Design review of a nanobody against a Parcubacteria thioredoxin domain-containing protein

The target was a thioredoxin domain-containing protein from the Parcubacteria group.

Target sequence: MKLLKFGAVWCKECLVMKPMWAEIEEEIPELASEYYEADDNPEILKKYSVSDVPAFIFLDKEGTEILRLQGLQSKEELVKIVKENLDK

Starting nanobody, numbered sequentially rather than by an antibody scheme: QVQLVETGGGSVQAGDSLTLSCAASERLPSDYAMGWYRQVPGKEREPVAALFVDDDTTNYADSVEGRFTISRDNAKNTMYLRMSSLKPEDTAVYYCAARRLRSGSLGDHYWGQGTQVTVSS

Structure prediction before any mutation:
């Protein structure tokens, strides 16, 4: 499983989510993730149909989307979702 | 409606400091952010720093965090970008910007005319 994280410097909600993901990634070091600044990556936003940030897209080993989340999330719910999908 | 005018650009040497100013034609409402973008010719305009008007929370691009500081003077409707420890890769046209915030929206901006910053090694 690979996580795509979409955010922006000009996104206030992303200020909450960025350190939350840093904590999760420290606790689950096997989680592979990539971060995309929305203002720098219009082609990648179009590829994944990301129209708003923050956004989090979970891909399986073949690169197929498992699920996506948008907006503020709780750490508890994110940890649950990561653990349920980590081996996919 | 909102007009933004940048000043303070110029040529400096690596390691120098420079402060940009952005005068706004009117006070921005609390549901706005204001800040800076920059553009190197042939590349996309990239975010540098944002200040959120409701509580003055700030955020920075990773490439400038720790070196640049955004601030404002509400009495003058003026925003500042203090740039220290400048590097040649900071060379760009710097744009002052303002944007009305929606819940996580990738919305349109009001833009200034741009001011050139050139950093020589």
């Amino acid at each position: 499983m690979k996580l795509l994280k979409f955010g922006a410097v000009w996104c206030k909600e992303c200020l909450v989510m960025k350190p939350m993901w840093a904590e999760i990634e420290e606790e689950i070091p096997e989680l592979a993730s990539e971060y995309y600044e929305a203002d720098d990556n219009p082609e990648i936003l179009k590829k994944y149909s990301v129209s708003d940030v923050p956004a989090f897209i979970f891909l399986d080993k073949e690169g197929t989307e498992i699920l996506r989340l948008q907006g503020l999330q709780s750490k508890e719910e994110l940890v649950k979702i990561v653990k349920e999908n980590l081996d996919k | 409606q909102v007009q933004l005018v940048e000043t303070g650009g110029g040529s400096v040497q690596a390691g120098d400091s420079l402060t940009l100013s952005c005068a706004a034609s009117e006070r921005l409402p609390s549901d706005y952010a204001m800040g800076w973008y920059r553009q190197v010719p042939g590349k996309e305009r990239e975010p540098v720093a944002a200040l959120f008007v409701d509580d003055d929370t700030t955020n920075y691009a990773d490439s400038v965090e720790g070196r640049f500081t955004i601030s404002r003077d509400n009495a003058k409707n003026t925003m500042y970008l203090r740039m220290s420890s400048l590097k040649p890769e900071d060379t760009a046209v710097y744009y002052c910007a303002a944007r009305r915030l929606r819940s996580g929206s990738l919305g349109d901006h009001y833009w200034g005319q741009g001011t050139q910053v050139t950093v020589s090694s």

All structures and binding effects described here were predicted, and none was measured.

The first variant carried S105R in the binder's CDR3, where the serine's backbone hydrogen-bonded to target D52. The mutation left predicted affinity about the same, and the starting design remained the template. The arginine only grazed target S51 and D52, forming no salt bridge despite its complementary charge.

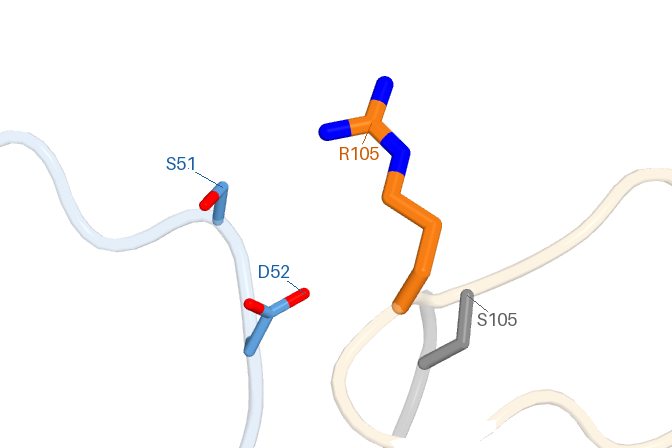
S105R beside target S51 and D52, with the old side chain gray, the new one orange and target residues blue. Dashes in these pictures mark polar contacts in a single prediction; only those that persist from model to model count as bonds in the text.

The next variant paired S105P with D56G, at a CDR2 position with no lasting target contact. The pair was predicted to be roughly neutral for binding and was not kept. Proline, which has no backbone NH, traded the hydrogen bond for packing against target D52 and V53, perhaps an even exchange.

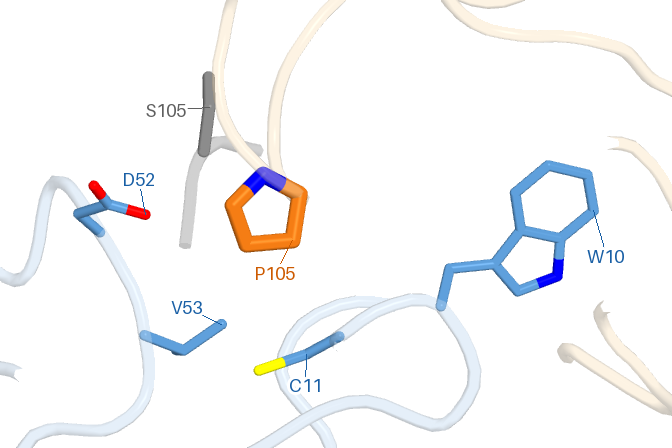
S105P with target W10, C11, D52 and V53.

G35R and L106K replaced a CDR1 glycine that brushed target W10 and a CDR3 leucine resting against target A38, S51, D52 and V53. Together they greatly weakened predicted affinity. No reliable pose emerged, so contacts could not explain the loss, although either long, charged side chain may have been hard to accommodate.

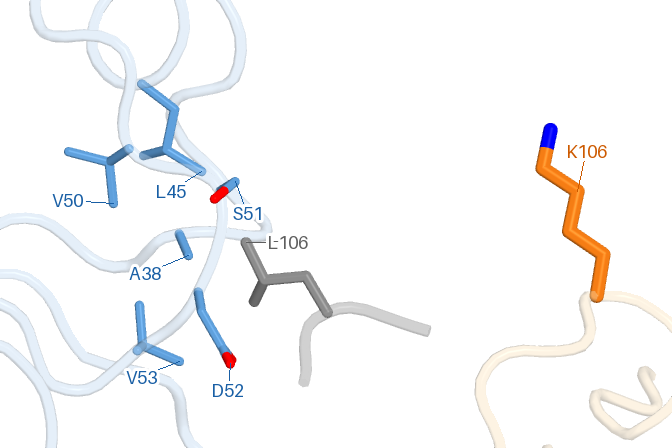
L106K, laid onto the template's pose, with target A38, L45 and V50 to V53.

F52R and R99W came next. In CDR2, F52 lay against target W10, C11, K12 and L15, while R99 in CDR3 packed against target W10 and hydrogen-bonded to its backbone. Introduced into the binder, the mutations gave a severely compromised predicted affinity. The nanobody adopted a different pose in which neither new residue held contact with the target, suggesting that at least one of the originals helped anchor it.

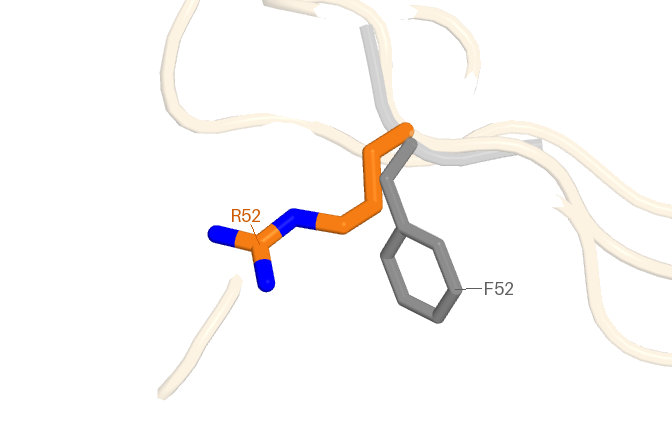
F52R, with the template laid onto the variant's pose and no target residue near enough to draw.

N59Y and G104N altered a CDR2 asparagine that hydrogen-bonded to the backbone of target V9 and touched V9 and L15, and a CDR3 glycine bonded backbone to backbone with target V53. The combination was predicted to be highly detrimental to binding. The variant could not be placed with confidence, leaving the tyrosine's bulk and the loss of glycine's flexibility as possible causes only.

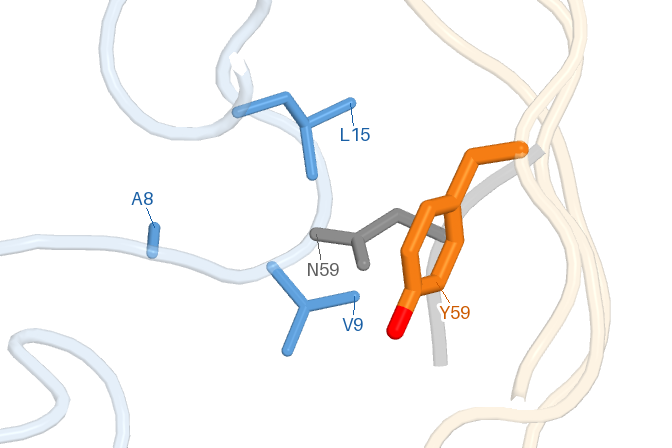
N59Y with target A8, V9 and L15.

S105N returned to the serine whose backbone bonded to target D52. It improved predicted affinity, and this variant became the template. The asparagine kept that bond, added hydrogen bonds to target E13 and the V53 backbone, and packed against target C11 and V53. Its amide probably reached partners that serine could not, outweighing the lost contacts of binder F52 with target L15 and binder L106 with target A38.

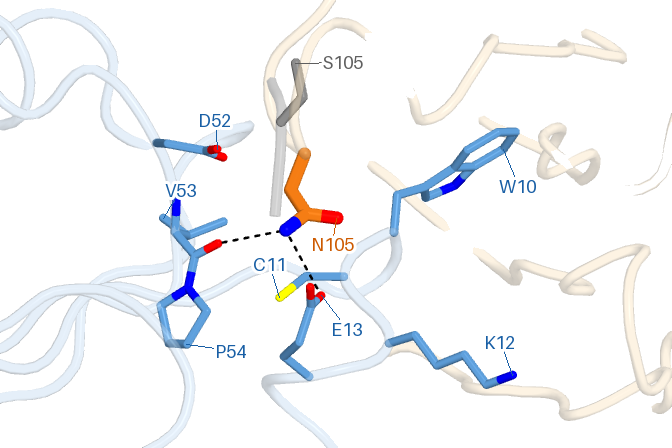
S105N with target W10 to E13 and D52 to P54.

On this template, N59L replaced the asparagine bonded to target V9, and G104D replaced a glycine that now only skimmed target D52. The resulting affinity was predicted to be much lower. There was no dependable pose to interpret, but a leucine side chain cannot hydrogen-bond, and the aspartate may have been repelled by target D52.

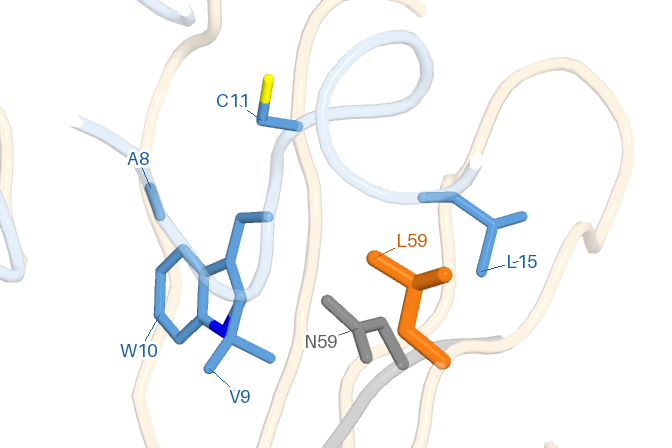
N59L with target A8 to C11 and L15.

F52Y and T57S changed the CDR2 ring lying against target W10, C11 and K12 and a threonine in glancing contact with target K12 and L15. Applied together, they were predicted to harm binding severely. The tyrosine retained the packing, reached target L15 and hydrogen-bonded to the V9 backbone, while the serine behaved like the threonine. Binder N105 lost its bond to target E13, but the contacts did not clearly explain so large a drop.

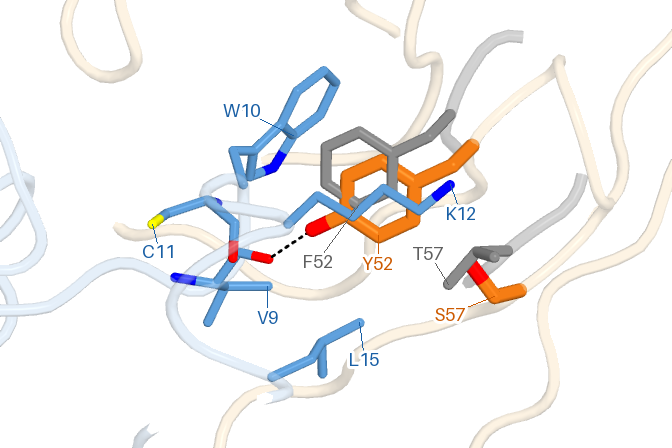
F52Y and T57S with target V9 to K12 and L15.

N59S shortened the residue facing target V9 and L15, while R100N replaced a CDR3 arginine with no persistent target contact. The pair improved predicted affinity and joined S105N in the template. Serine preserved the asparagine's hydrogen bond and packing. Binder R99 exchanged its bond to the target W10 backbone for a salt bridge with target D39, binder E46 no longer sat near the like-charged target D40, and binder A50 lost contact with target V9. Better electrostatics may have contributed, but neither mutation could be credited separately.

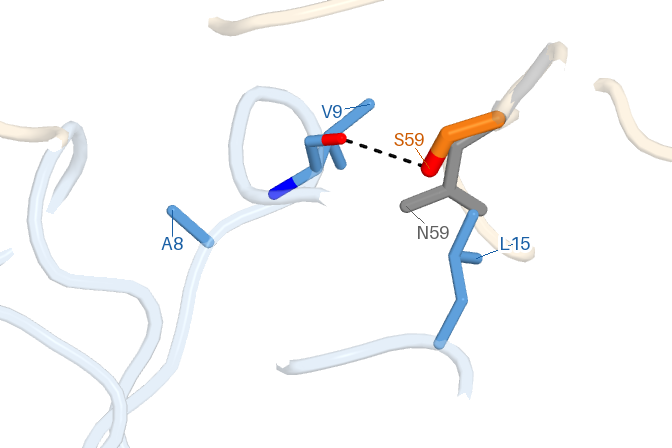
N59S with target A8, V9 and L15.

N105G removed the side chain from the residue engaging target C11, E13, D52 and V53. It gave a lower predicted affinity. Glycine made only faint contact with target W10 and D52, supporting the inference that the asparagine's hydrogen bonds mattered.

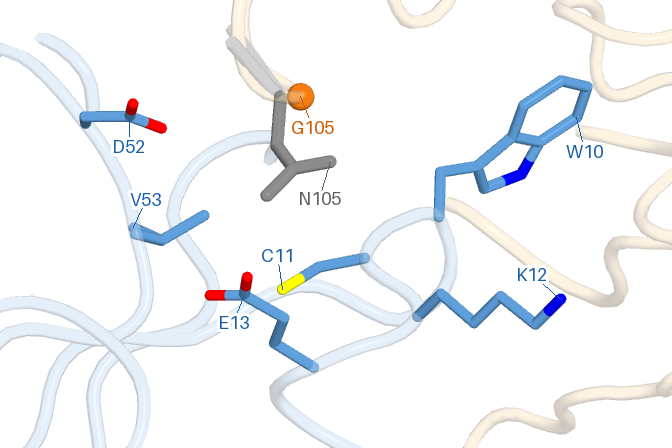
N105G with target W10 to E13, D52 and V53.

A97P changed an alanine at the base of CDR3 that sat against target W10. It was predicted to be detrimental to binding. Proline still touched the tryptophan, but binder E46 again approached target D40. That repulsion, or backbone strain from the proline ring, may have been responsible.

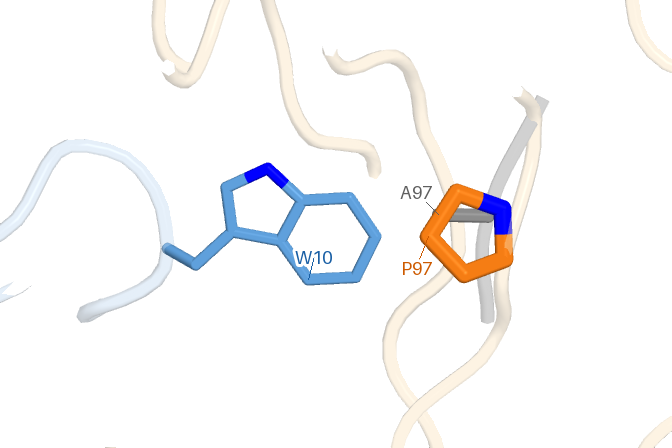
A97P beside target W10.

S59N and N105S restored the starting residues at the position facing target V9 and the one bridging target E13 and V53. The reversions weakened predicted affinity. Position 59 kept its contacts, whereas S105 lacked the bonds to target E13 and V53, a plausible cause. Since only R100N remained, that mutation alone did not reproduce the template's gains.

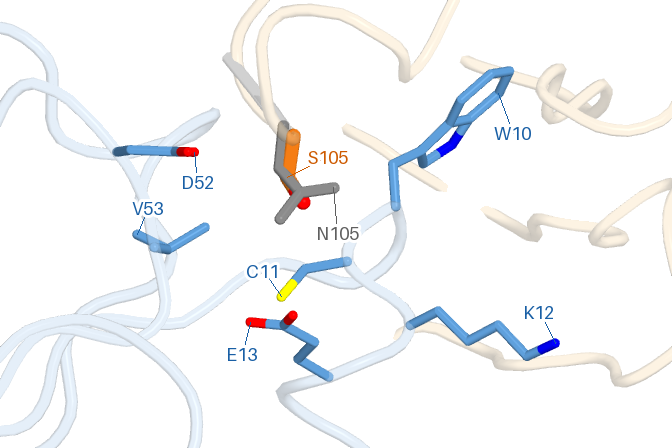
N105S with target W10 to E13, D52 and V53.

F52M and T58S replaced the ring against target W10, C11 and K12 and a CDR2 threonine that scarcely reached target L15. Introduced together, they gave a far poorer predicted affinity. Both new residues kept the same partners, but the backbone of binder A49 lost its hydrogen bond to target W10. Flexible methionine may have seated the tryptophan less well, although an effect of T58S could not be excluded.

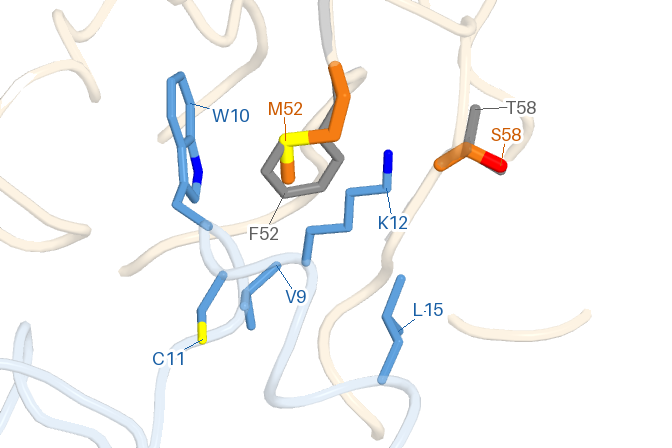
F52M and T58S with target V9 to K12 and L15.

N105P and H109L changed the asparagine bonded to target E13, D52 and V53 and a CDR3 histidine flanking target W10. They were predicted to impair binding. Leucine maintained contact with the tryptophan, and proline touched target C11 and V53 but made no hydrogen bonds, which seemed the likelier cost.

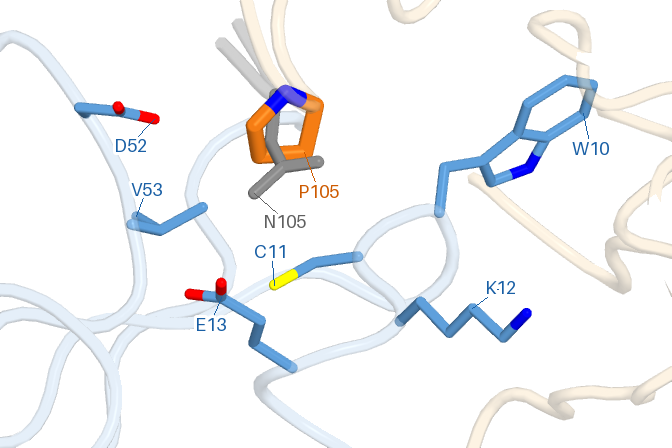
N105P with target W10 to E13, D52 and V53.

A97Q put a longer, polar side chain in place of the alanine against target W10. Predicted affinity fell sharply. The glutamine found no stable contact, binder A33 and A49 lost hold of target W10, and binder P47 parted from target D39. Together with A97P, this suggested a tight site suited to alanine.

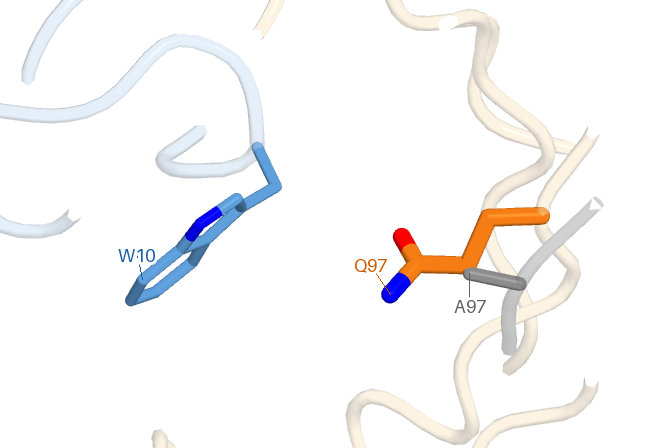
A97Q beside target W10.

A50L and S59T enlarged a CDR2 alanine touching target W10 and the serine bonded to target V9. They gave a greatly reduced predicted affinity. Leucine contacted target V9 and W10, but threonine retained only target L15. Binder Y37 and H109 gained hydrogen bonds to target W10, while Y37 lost target D39, binder P47 lost target E37, and binder E44 neared the like-charged target D40. The added bulk probably shifted the interface.

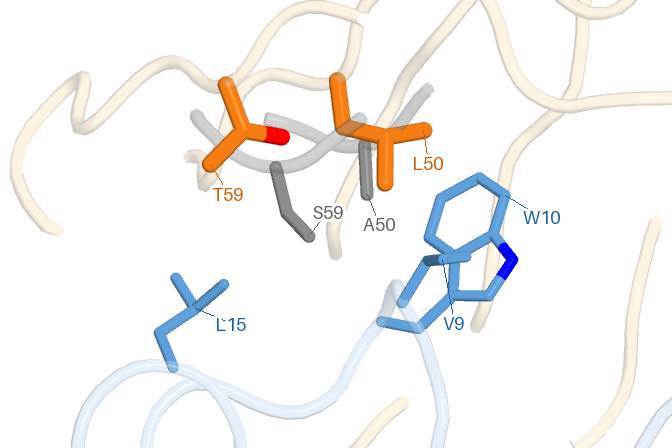
A50L and S59T with target V9, W10 and L15.

The best design carried N59S, R100N and S105N, had a confidently modelled interface, and was predicted to bind far better than the starting nanobody.

Final sequence: QVQLVETGGGSVQAGDSLTLSCAASERLPSDYAMGWYRQVPGKEREPVAALFVDDDTTSYADSVEGRFTISRDNAKNTMYLRMSSLKPEDTAVYYCAARNLRSGNLGDHYWGQGTQVTVSS

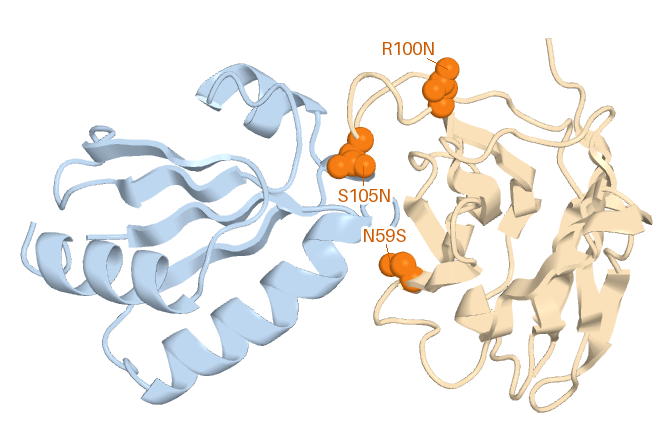
The final complex, with the target pale blue, the binder pale orange and the side chains changed by N59S, R100N and S105N as orange spheres.

Overall, the predictions favored a binder that surrounded target W10 with small alanines at 33, 50 and 97, the larger Y37, F52, R99 and H109, and a backbone hydrogen bond from A49. Around that core, they favored asparagine at 105 to link target E13, D52 and V53, and a small hydrogen-bonding residue such as serine at 59 for the target V9 backbone. Binder D54 and D55 paired with target K12, Y37 and R99 engaged target D39, P47 rested on target V9, E37 and D39, and L106 covered target D52 and V53. The predictions argued against proline or glutamine at 97 and against giving up N105. Replacing F52, G104 or L106, or adding bulk at 35, 50 or 59, also looked unfavorable, though that evidence came only from paired mutations.